Designing a minibinder for ribosomal protein uL23

The target is large ribosomal subunit protein uL23 from unclassified Gammaproteobacteria.

Target sequence: MRKEKLYKVLLEPHVSEKANKSMVNERQYAFKVDKNANKSDVKTAVEKMFNVNVKSVNICNFKGGNLTRQGKAVGKRASWKKAYIILTSGQEINLA

Starting binder: HYSRAETIINLKIMRMIPEFQINELRKELKESDDEEEREAIRAEMREFRRRYLRTVAKLRALQ

Structure prediction before any mutation:
């Protein structure tokens, strides 16, 4: 278990209209996460960062980086994963 | 495309990330005796502080 760089695991949120409806149910969030992060890293990072309990994590490799048109000198795709997180019942990320 | 409401939610969550990152780096800075390492930590903290301030500015403009 690697926990020394927890602050580098979560990169940015990816809330969409579908995820927003799931957040109305108070338990589902999506994040872009570090390419080397595993489920345990993501669970720990979310719990510590947002002070919540995580029920489950699903990680998917996102292929969005295949849209490299000529615009950058060296089109290095950011290596990243997407994590779908379900919180324990009755919990939510406090946005206030 | 995110709606205005989605953008605000994403920005509020995004604001929390660099805030946490800076706090964790502050802990690392306390434990470091190597000046090269300390400067690298400070550079990372400055980058996250810029992200934090940019996020706050975007939120203020929408609210």
């Amino acid at each position: 278990m690697r926990k020394e760089k927890l602050y580098k695991v979560l990169l940015e949120p990816h809330v969409s209209e579908k995820a927003n409806k799931s957040m109305v149910n108070e338990r589902q969030y999506a994040f872009k996460v570090d390419k080397n992060a595993n489920k345990s890293d993501v669970k720990t990072a979310v719990e510590k960062m947002f002070n919540v309990n995580v029920k489950s994590v699903n990680i998917c490799n996102f292929k969005g980086g295949n849209l490299t048109r000529q615009g950058k000198a060296v089109g290095k795709r950011a290596s990243w994963k997407k994590a779908y997180i379900i919180l324990t019942s009755g919990q939510e990320i406090n946005l206030a | 495309h995110y709606s205005r409401a989605e953008t605000i939610i994403n920005l509020k969550i995004m604001r929390m990330i660099p805030e946490f990152q800076i706090n964790e780096l502050r802990k690392e800075l306390k434990e470091s005796d190597d000046e090269e390492e300390r400067e690298a930590i400070r550079a990372e903290m400055r980058e996250f502080r810029r992200r934090y301030l940019r996020t706050v500015a975007k939120l203020r403009a929408l609210q």

All structures here are computed, so every effect on binding is a prediction rather than a measurement.

Trial 1. Phe20, in the binder's first helix, rests against target Tyr7, Lys48 and Met49. Is Phe20Leu predicted to improve binding? Result: No, it makes binding worse. Leucine touches target Met49 and Phe50 but loses Tyr7 and Lys48, suggesting that it takes the larger ring to span this patch.

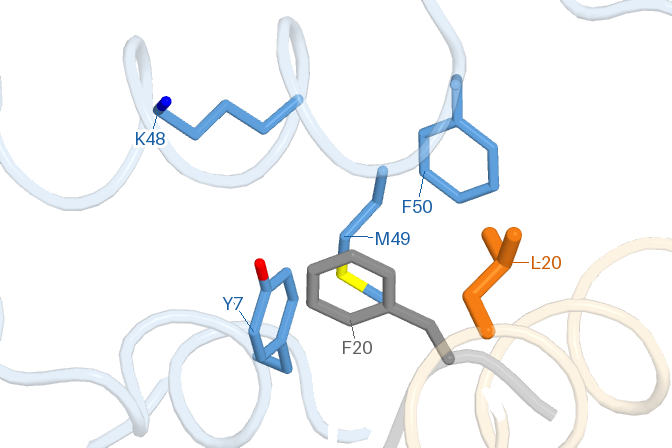
Phe20Leu beside target Tyr7, Lys48, Met49 and Phe50, with the old side chain gray, the new one orange and target residues blue. Throughout, dashed lines are the polar contacts of just the one model drawn; the text follows the consensus of the predictions, so the two can differ.

Trial 2. Binder Tyr2 grazes target residues 14 to 16, Glu6 hydrogen-bonds to the target's Glu17 backbone, Ile13 sits among target Pro13, Tyr29, Phe31, Phe50 and Leu95, and Glu24 meets target Tyr7. Do Tyr2Arg, Glu6Lys, Ile13Phe and Glu24Lys compromise predicted recognition? Result: Yes, severely. Phe13 reaches more target residues, but Lys6 loses the hydrogen bond and Arg2 makes no lasting contact. Crowding by the ring may contribute, though no mutation can be singled out.

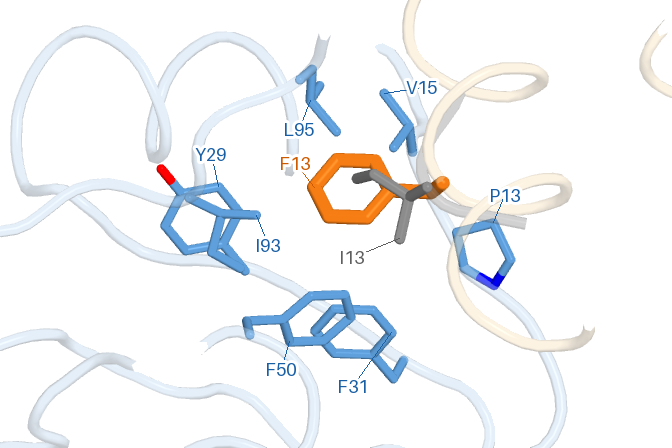
Ile13Phe among target Pro13, Tyr29, Phe31, Phe50 and Leu95.

Trial 3. Leu25, in the binder's first helix, lies against target Tyr7. Is the Leu25Trp variant predicted to bind worse than the running best? Result: Yes, it is worse. Tryptophan still touches Tyr7, but binder Phe20 and Glu24 lose it, and binder Gln21 loses its hydrogen bond to that residue's backbone. The bulky ring probably disturbs the fit around the tyrosine.

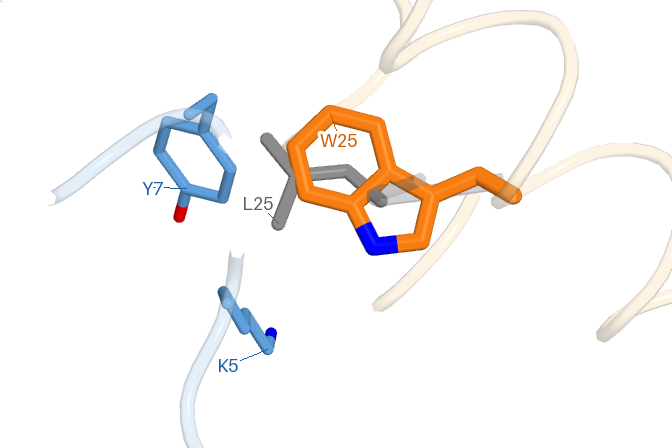
Leu25Trp near target Lys5 and Tyr7.

Trial 4. Binder Ile9 leans on target Leu95. Does Ile9Trp make the binder less effective in the model? Result: Yes, far less effective. Tryptophan adds target Tyr29 and Ile93 and hydrogen-bonds to target Glu17, while binder Glu6 loses its hold on Glu17. The new contacts seem to come at the cost of a more useful one.

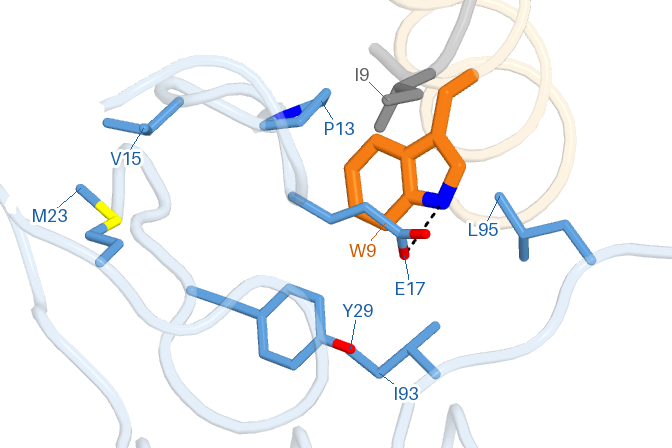
Ile9Trp with target Glu17, Tyr29, Ile93 and Leu95.

Trial 5. Binder Tyr2 lies near target His14, Ile13 occupies the hydrophobic patch around target Phe31, and Gln21 and second-helix Phe48 both touch target Tyr7. Do Tyr2Phe, Ile13Pro, Gln21Asn and Phe48Ser favour or disfavour predicted binding? Result: They strongly disfavour it, and the binder cannot be placed reliably. Proline may distort the first helix and serine removes a ring beside Tyr7, but their effects are not separated.

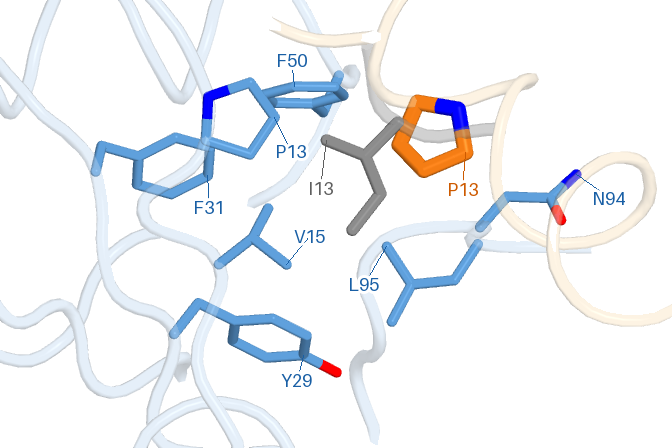
Ile13Pro near target Pro13, Tyr29, Phe31 and Phe50.

Trial 6. Glu28, late in the binder's first helix, forms a salt bridge with target Lys5. Is Glu28Asn predicted to improve binding? Result: Yes, and this variant becomes the running best. Asparagine gives up the salt bridge and only brushes target Tyr7. The bridge appears dispensable, but the contacts do not explain the gain.

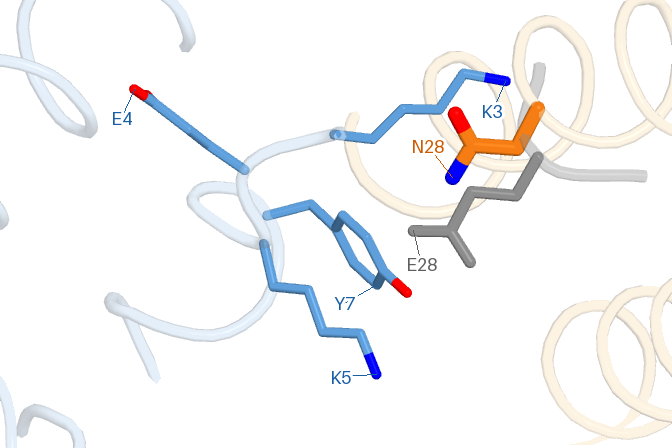
Glu28Asn near target Lys3, Glu4, Lys5 and Tyr7.

Trial 7. Binder Met16 nestles against target Phe50 and Ile93. Does Met16His compromise predicted recognition? Result: Yes, recognition is compromised. Histidine hydrogen-bonds to the target's Met49 backbone and keeps Phe50, but leaves Ile93. Binder Ile9 also loses target Leu95, and binder Ile13 loses target Tyr29. In this setting, the new bond may not repay the altered hydrophobic packing.

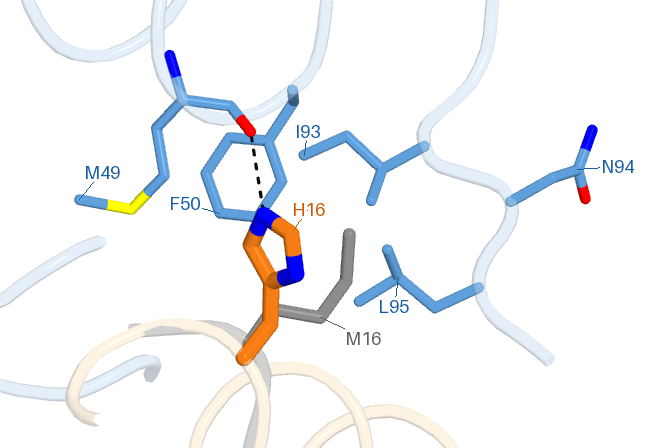
Met16His beside target Met49, Phe50, Ile93 and Leu95.

Trial 8. Binder Asn10 touches target Pro13 and hydrogen-bonds to the target's Val15 backbone. Binder Asn28 skims target Tyr7, Phe48 rests on it, and Lys30 has no regular partner. Is the variant with Asn10Pro, Asn28Met, Lys30Arg and Phe48Tyr predicted to bind worse than the running best? Result: Yes, much worse. Pro10 meets target Asn20 and Met23 instead, and binder Tyr2 and Glu6 lose their hydrogen bonds to target His14 and Glu17. This end of the helix appears to shift, plausibly because proline cannot donate a hydrogen bond, though it is not tested alone.

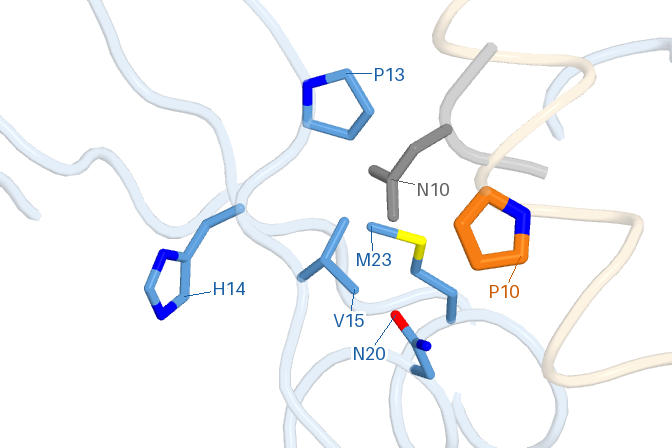
Asn10Pro with target Pro13, Val15, Asn20 and Met23.

Trial 9. Binder Glu6 bonds to the target's Glu17 backbone, Lys12 and, faintly, Arg15 touch target Leu95, and Met16 meets target Phe50 and Ile93. Do Glu6His, Lys12Phe, Arg15Ile and Met16Tyr make the binder less effective in the model? Result: Yes, far less, and no dependable bound structure emerges. Replacing flexible side chains with rings and a branched residue may spoil the fit, but the cause is unresolved.

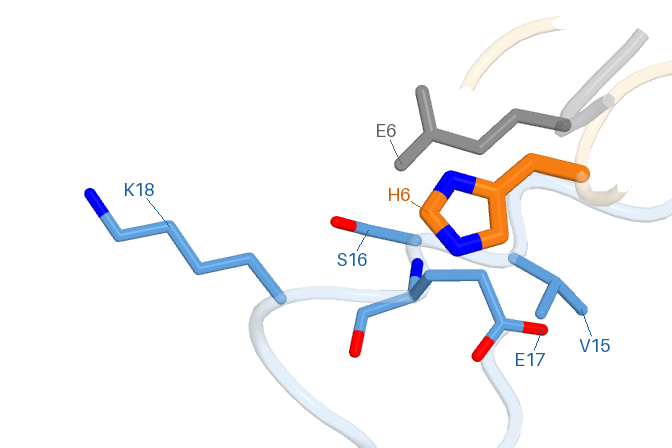
Glu6His, overlaid on the earlier design's pose, near target Val15, Ser16, Glu17 and Lys18.

Trial 10. Binder Ile17 sits against target Met49. Does Ile17Met favour or disfavour predicted binding? Result: It does neither, and the running best stays. Methionine keeps Met49 and adds target Leu10 and Phe50, while binder Met14 loses target Glu12. Another hydrophobic side chain of similar size seems to serve equally well.

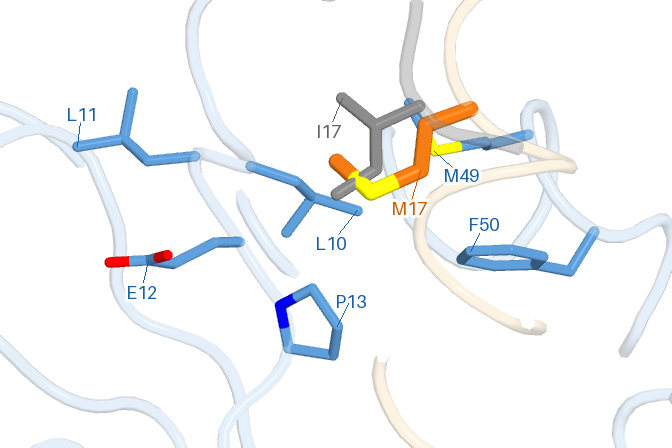
Ile17Met among target Leu10, Met49 and Phe50.

Trial 11. Binder Leu25 adjoins target Tyr7. Is Leu25Tyr predicted to improve binding? Result: No, it makes binding much worse. The new tyrosine finds no stable partner, and binder Phe20, Gln21 and Glu24 lose the same Tyr7 interactions as with tryptophan. A ring here again seems to unsettle its neighbours.

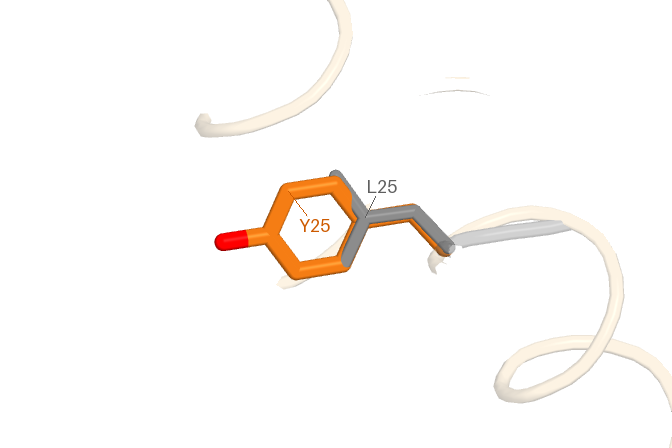
Leu25Tyr, with the old binder overlaid on the new pose and no target residue close enough to draw.

Trial 12. Binder Phe20 spans target Tyr7, Lys48 and Met49. Does Phe20Glu compromise predicted recognition? Result: Yes, severely. Glutamate keeps only Met49 and forms no salt bridge with Lys48. It fares worse than leucine did, which suggests that this site needs nonpolar surface as well as size.

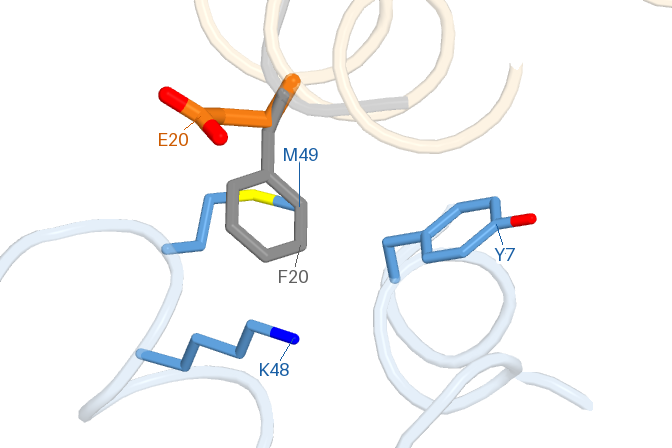
Phe20Glu beside target Tyr7, Lys48 and Met49.

Trial 13. Binder Ile17 contacts target Met49. Is the Ile17Thr variant predicted to bind worse than the running best? Result: Yes, much worse. Threonine touches target Met49 and Phe50, and binder Met14 loses target Glu12. That loss also occurred harmlessly with methionine, so the likelier problem is a small, polar side chain in hydrophobic surroundings.

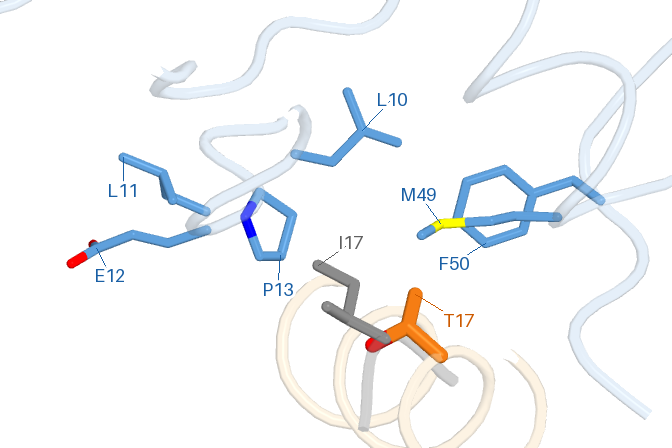
Ile17Thr near target Leu10, Met49 and Phe50.

Trial 14. Binder Asn28 only grazes target Tyr7. Does Asn28Met make the binder less effective in the model? Result: No, it is about equally effective, and Asn28 stays. Methionine's contact with Tyr7 is just as faint, so this edge position seems to accept either uncharged side chain.

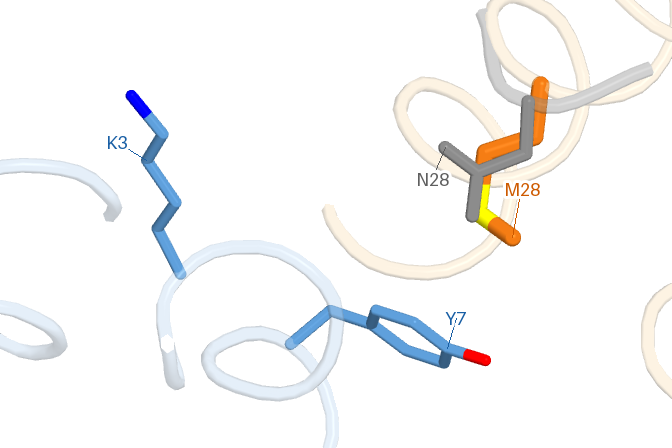
Asn28Met near target Lys3 and Tyr7.

Trial 15. Glu31, in the binder's first helix, has no persistent contact with the target. Does Glu31Asn favour or disfavour predicted binding? Result: It does neither, and is not kept. Asparagine also stays clear of the target, which probably explains the indifference.

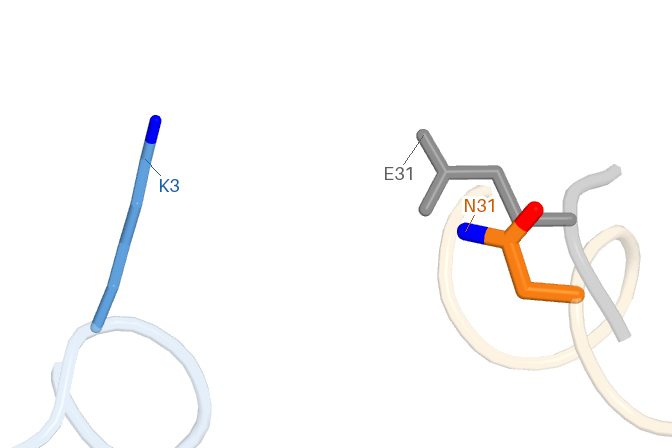
Glu31Asn with target Lys3.

Trial 16. Binder Leu25 borders target Tyr7. Is Leu25Phe predicted to improve binding? Result: No, it makes binding much worse. Phenylalanine fails to engage the target, and binder Phe20, Gln21 and Glu24 again lose interactions with Tyr7. Since every aromatic replacement does this, ring shape is a likelier cause than any polar group.

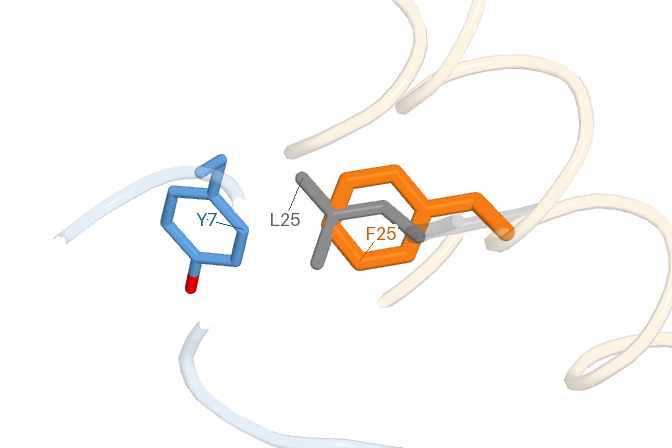
Leu25Phe near target Tyr7.

Trial 17. Binder Met16 touches target Phe50 and Ile93, Glu19 has no regular partner, Gln21 hydrogen-bonds to the target's Tyr7 backbone, and Phe48 lies against Tyr7. Do Met16His, Glu19Met, Gln21Ala and Phe48Tyr compromise predicted recognition? Result: No, recognition improves, and all four enter the running best. His16 touches target Met49 and Phe50 and now bonds to the target's Asn94 backbone, while binder Arg15 bonds to the target's Leu95 backbone. Ala21 and Tyr48 keep contact with Tyr7, binder Glu44 joins them, and Met19 stays off the target. Met16His was unfavourable alone, so its effect may depend on the other mutations, or they may outweigh it.

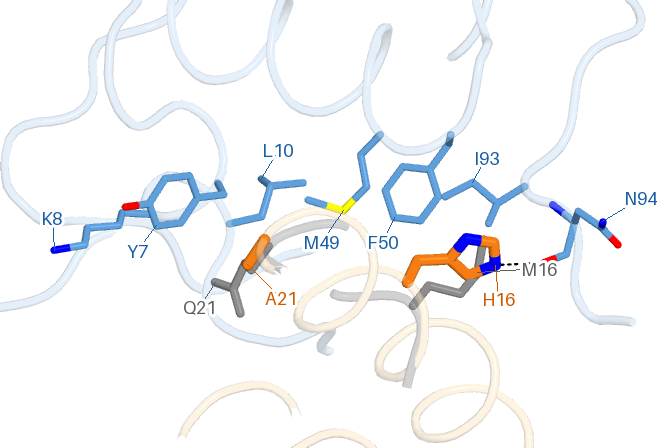
Met16His and Gln21Ala with target Tyr7, Met49, Phe50 and Asn94.

Trial 18. Binder Glu6 and His16 bond to the backbone of target Glu17 and Asn94 respectively, Lys12 touches target Leu95, and Ile17 meets target Leu10, Glu12 and Met49. Is the variant with Glu6His, Lys12Trp, His16Ile and Ile17Val predicted to bind worse than the running best? Result: Yes, much worse, with no trustworthy placement on the target. Isoleucine cannot make histidine's side-chain hydrogen bond and valine offers less hydrophobic surface, but any of the mutations could be responsible.

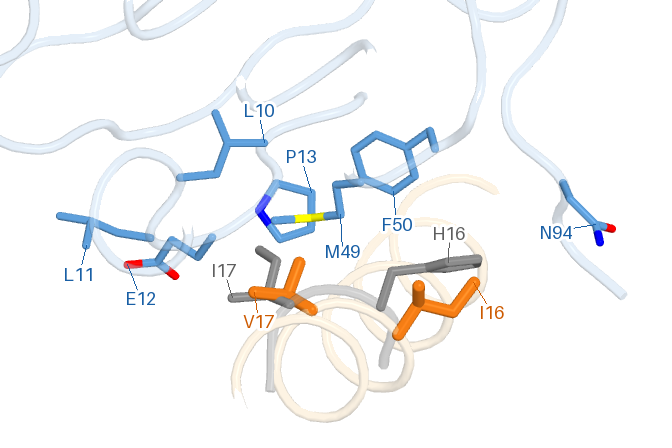
Ile17Val and His16Ile, overlaid on the earlier design's pose, near target Leu10, Met49, Phe50 and Asn94.

Trial 19. Binder Lys12 rests on target Leu95, His16 bonds to the target's Asn94 backbone, and Glu24 and, lightly, Asn28 touch target Tyr7. Do Lys12Tyr, His16Val, Glu24Tyr and Asn28Met make the binder less effective in the model? Result: Yes, less effective. Tyr24 gains a hydrogen bond to the target's Glu4 backbone, but Val16 lacks the Asn94 bond, Tyr12 scarcely reaches Leu95, and binder Arg15 loses its bond to target Ala96. A looser hold on the target's C-terminal tail may be the cause.

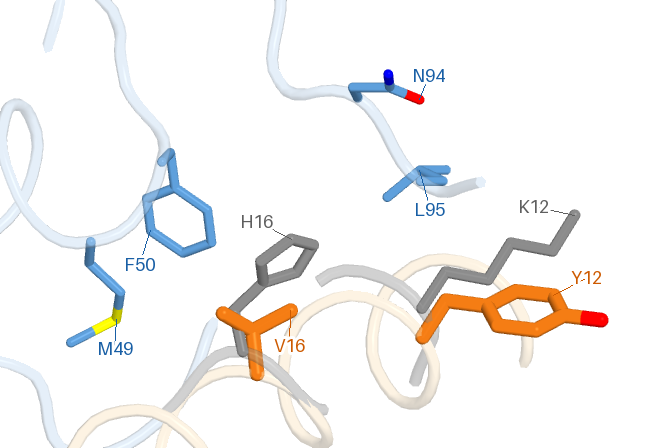
His16Val and Lys12Tyr beside target Met49, Phe50, Asn94 and Leu95.

The best design overall comes from trial 17. It carries Met16His, Glu19Met, Gln21Ala, Glu28Asn and Phe48Tyr, and is predicted to bind better than the starting binder, with a confidently modelled interface.

Final binder: HYSRAETIINLKIMRHIPMFAINELRKNLKESDDEEEREAIRAEMREYRRRYLRTVAKLRALQ

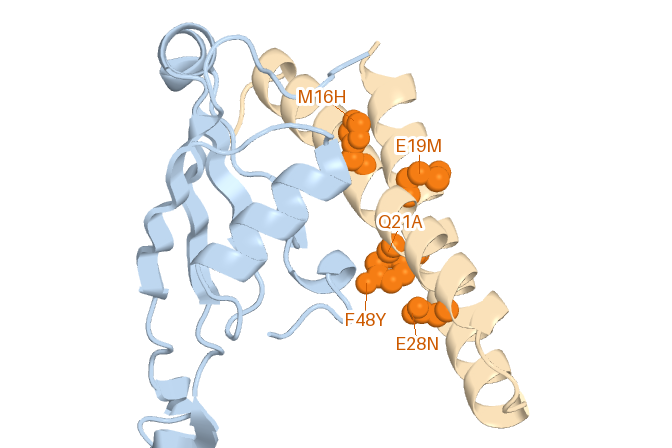
The final complex, with the target pale blue, the binder pale orange and side chains that differ from the start as orange spheres.

For this target, the predictions favour a first helix with well-fitted hydrophobic side chains: isoleucine at binder position 9, isoleucine or methionine at 17 against target Met49, phenylalanine at 20 and leucine at 25. The last two surround target Tyr7 together with binder Ala21, Glu24, Glu44 and Tyr48. Binder Ile13 occupies the patch around target Phe31 and Phe50, though it was never changed alone.

Polar side chains hold the target's exposed backbone in the best model, with binder Glu6 bonding to Glu17, Asn10 to Val15, and Arg15 and His16 to the C-terminal tail. His16 is favoured only alongside its accompanying mutations. At binder position 28, the uncharged residues tried are preferred to glutamate.

The predictions argue against aromatic rings at binder position 25, tryptophan at 9, threonine at 17, leucine or glutamate at 20, and probably proline within the first helix. Extra contacts alone are a poor guide, especially when they displace a neighbour's.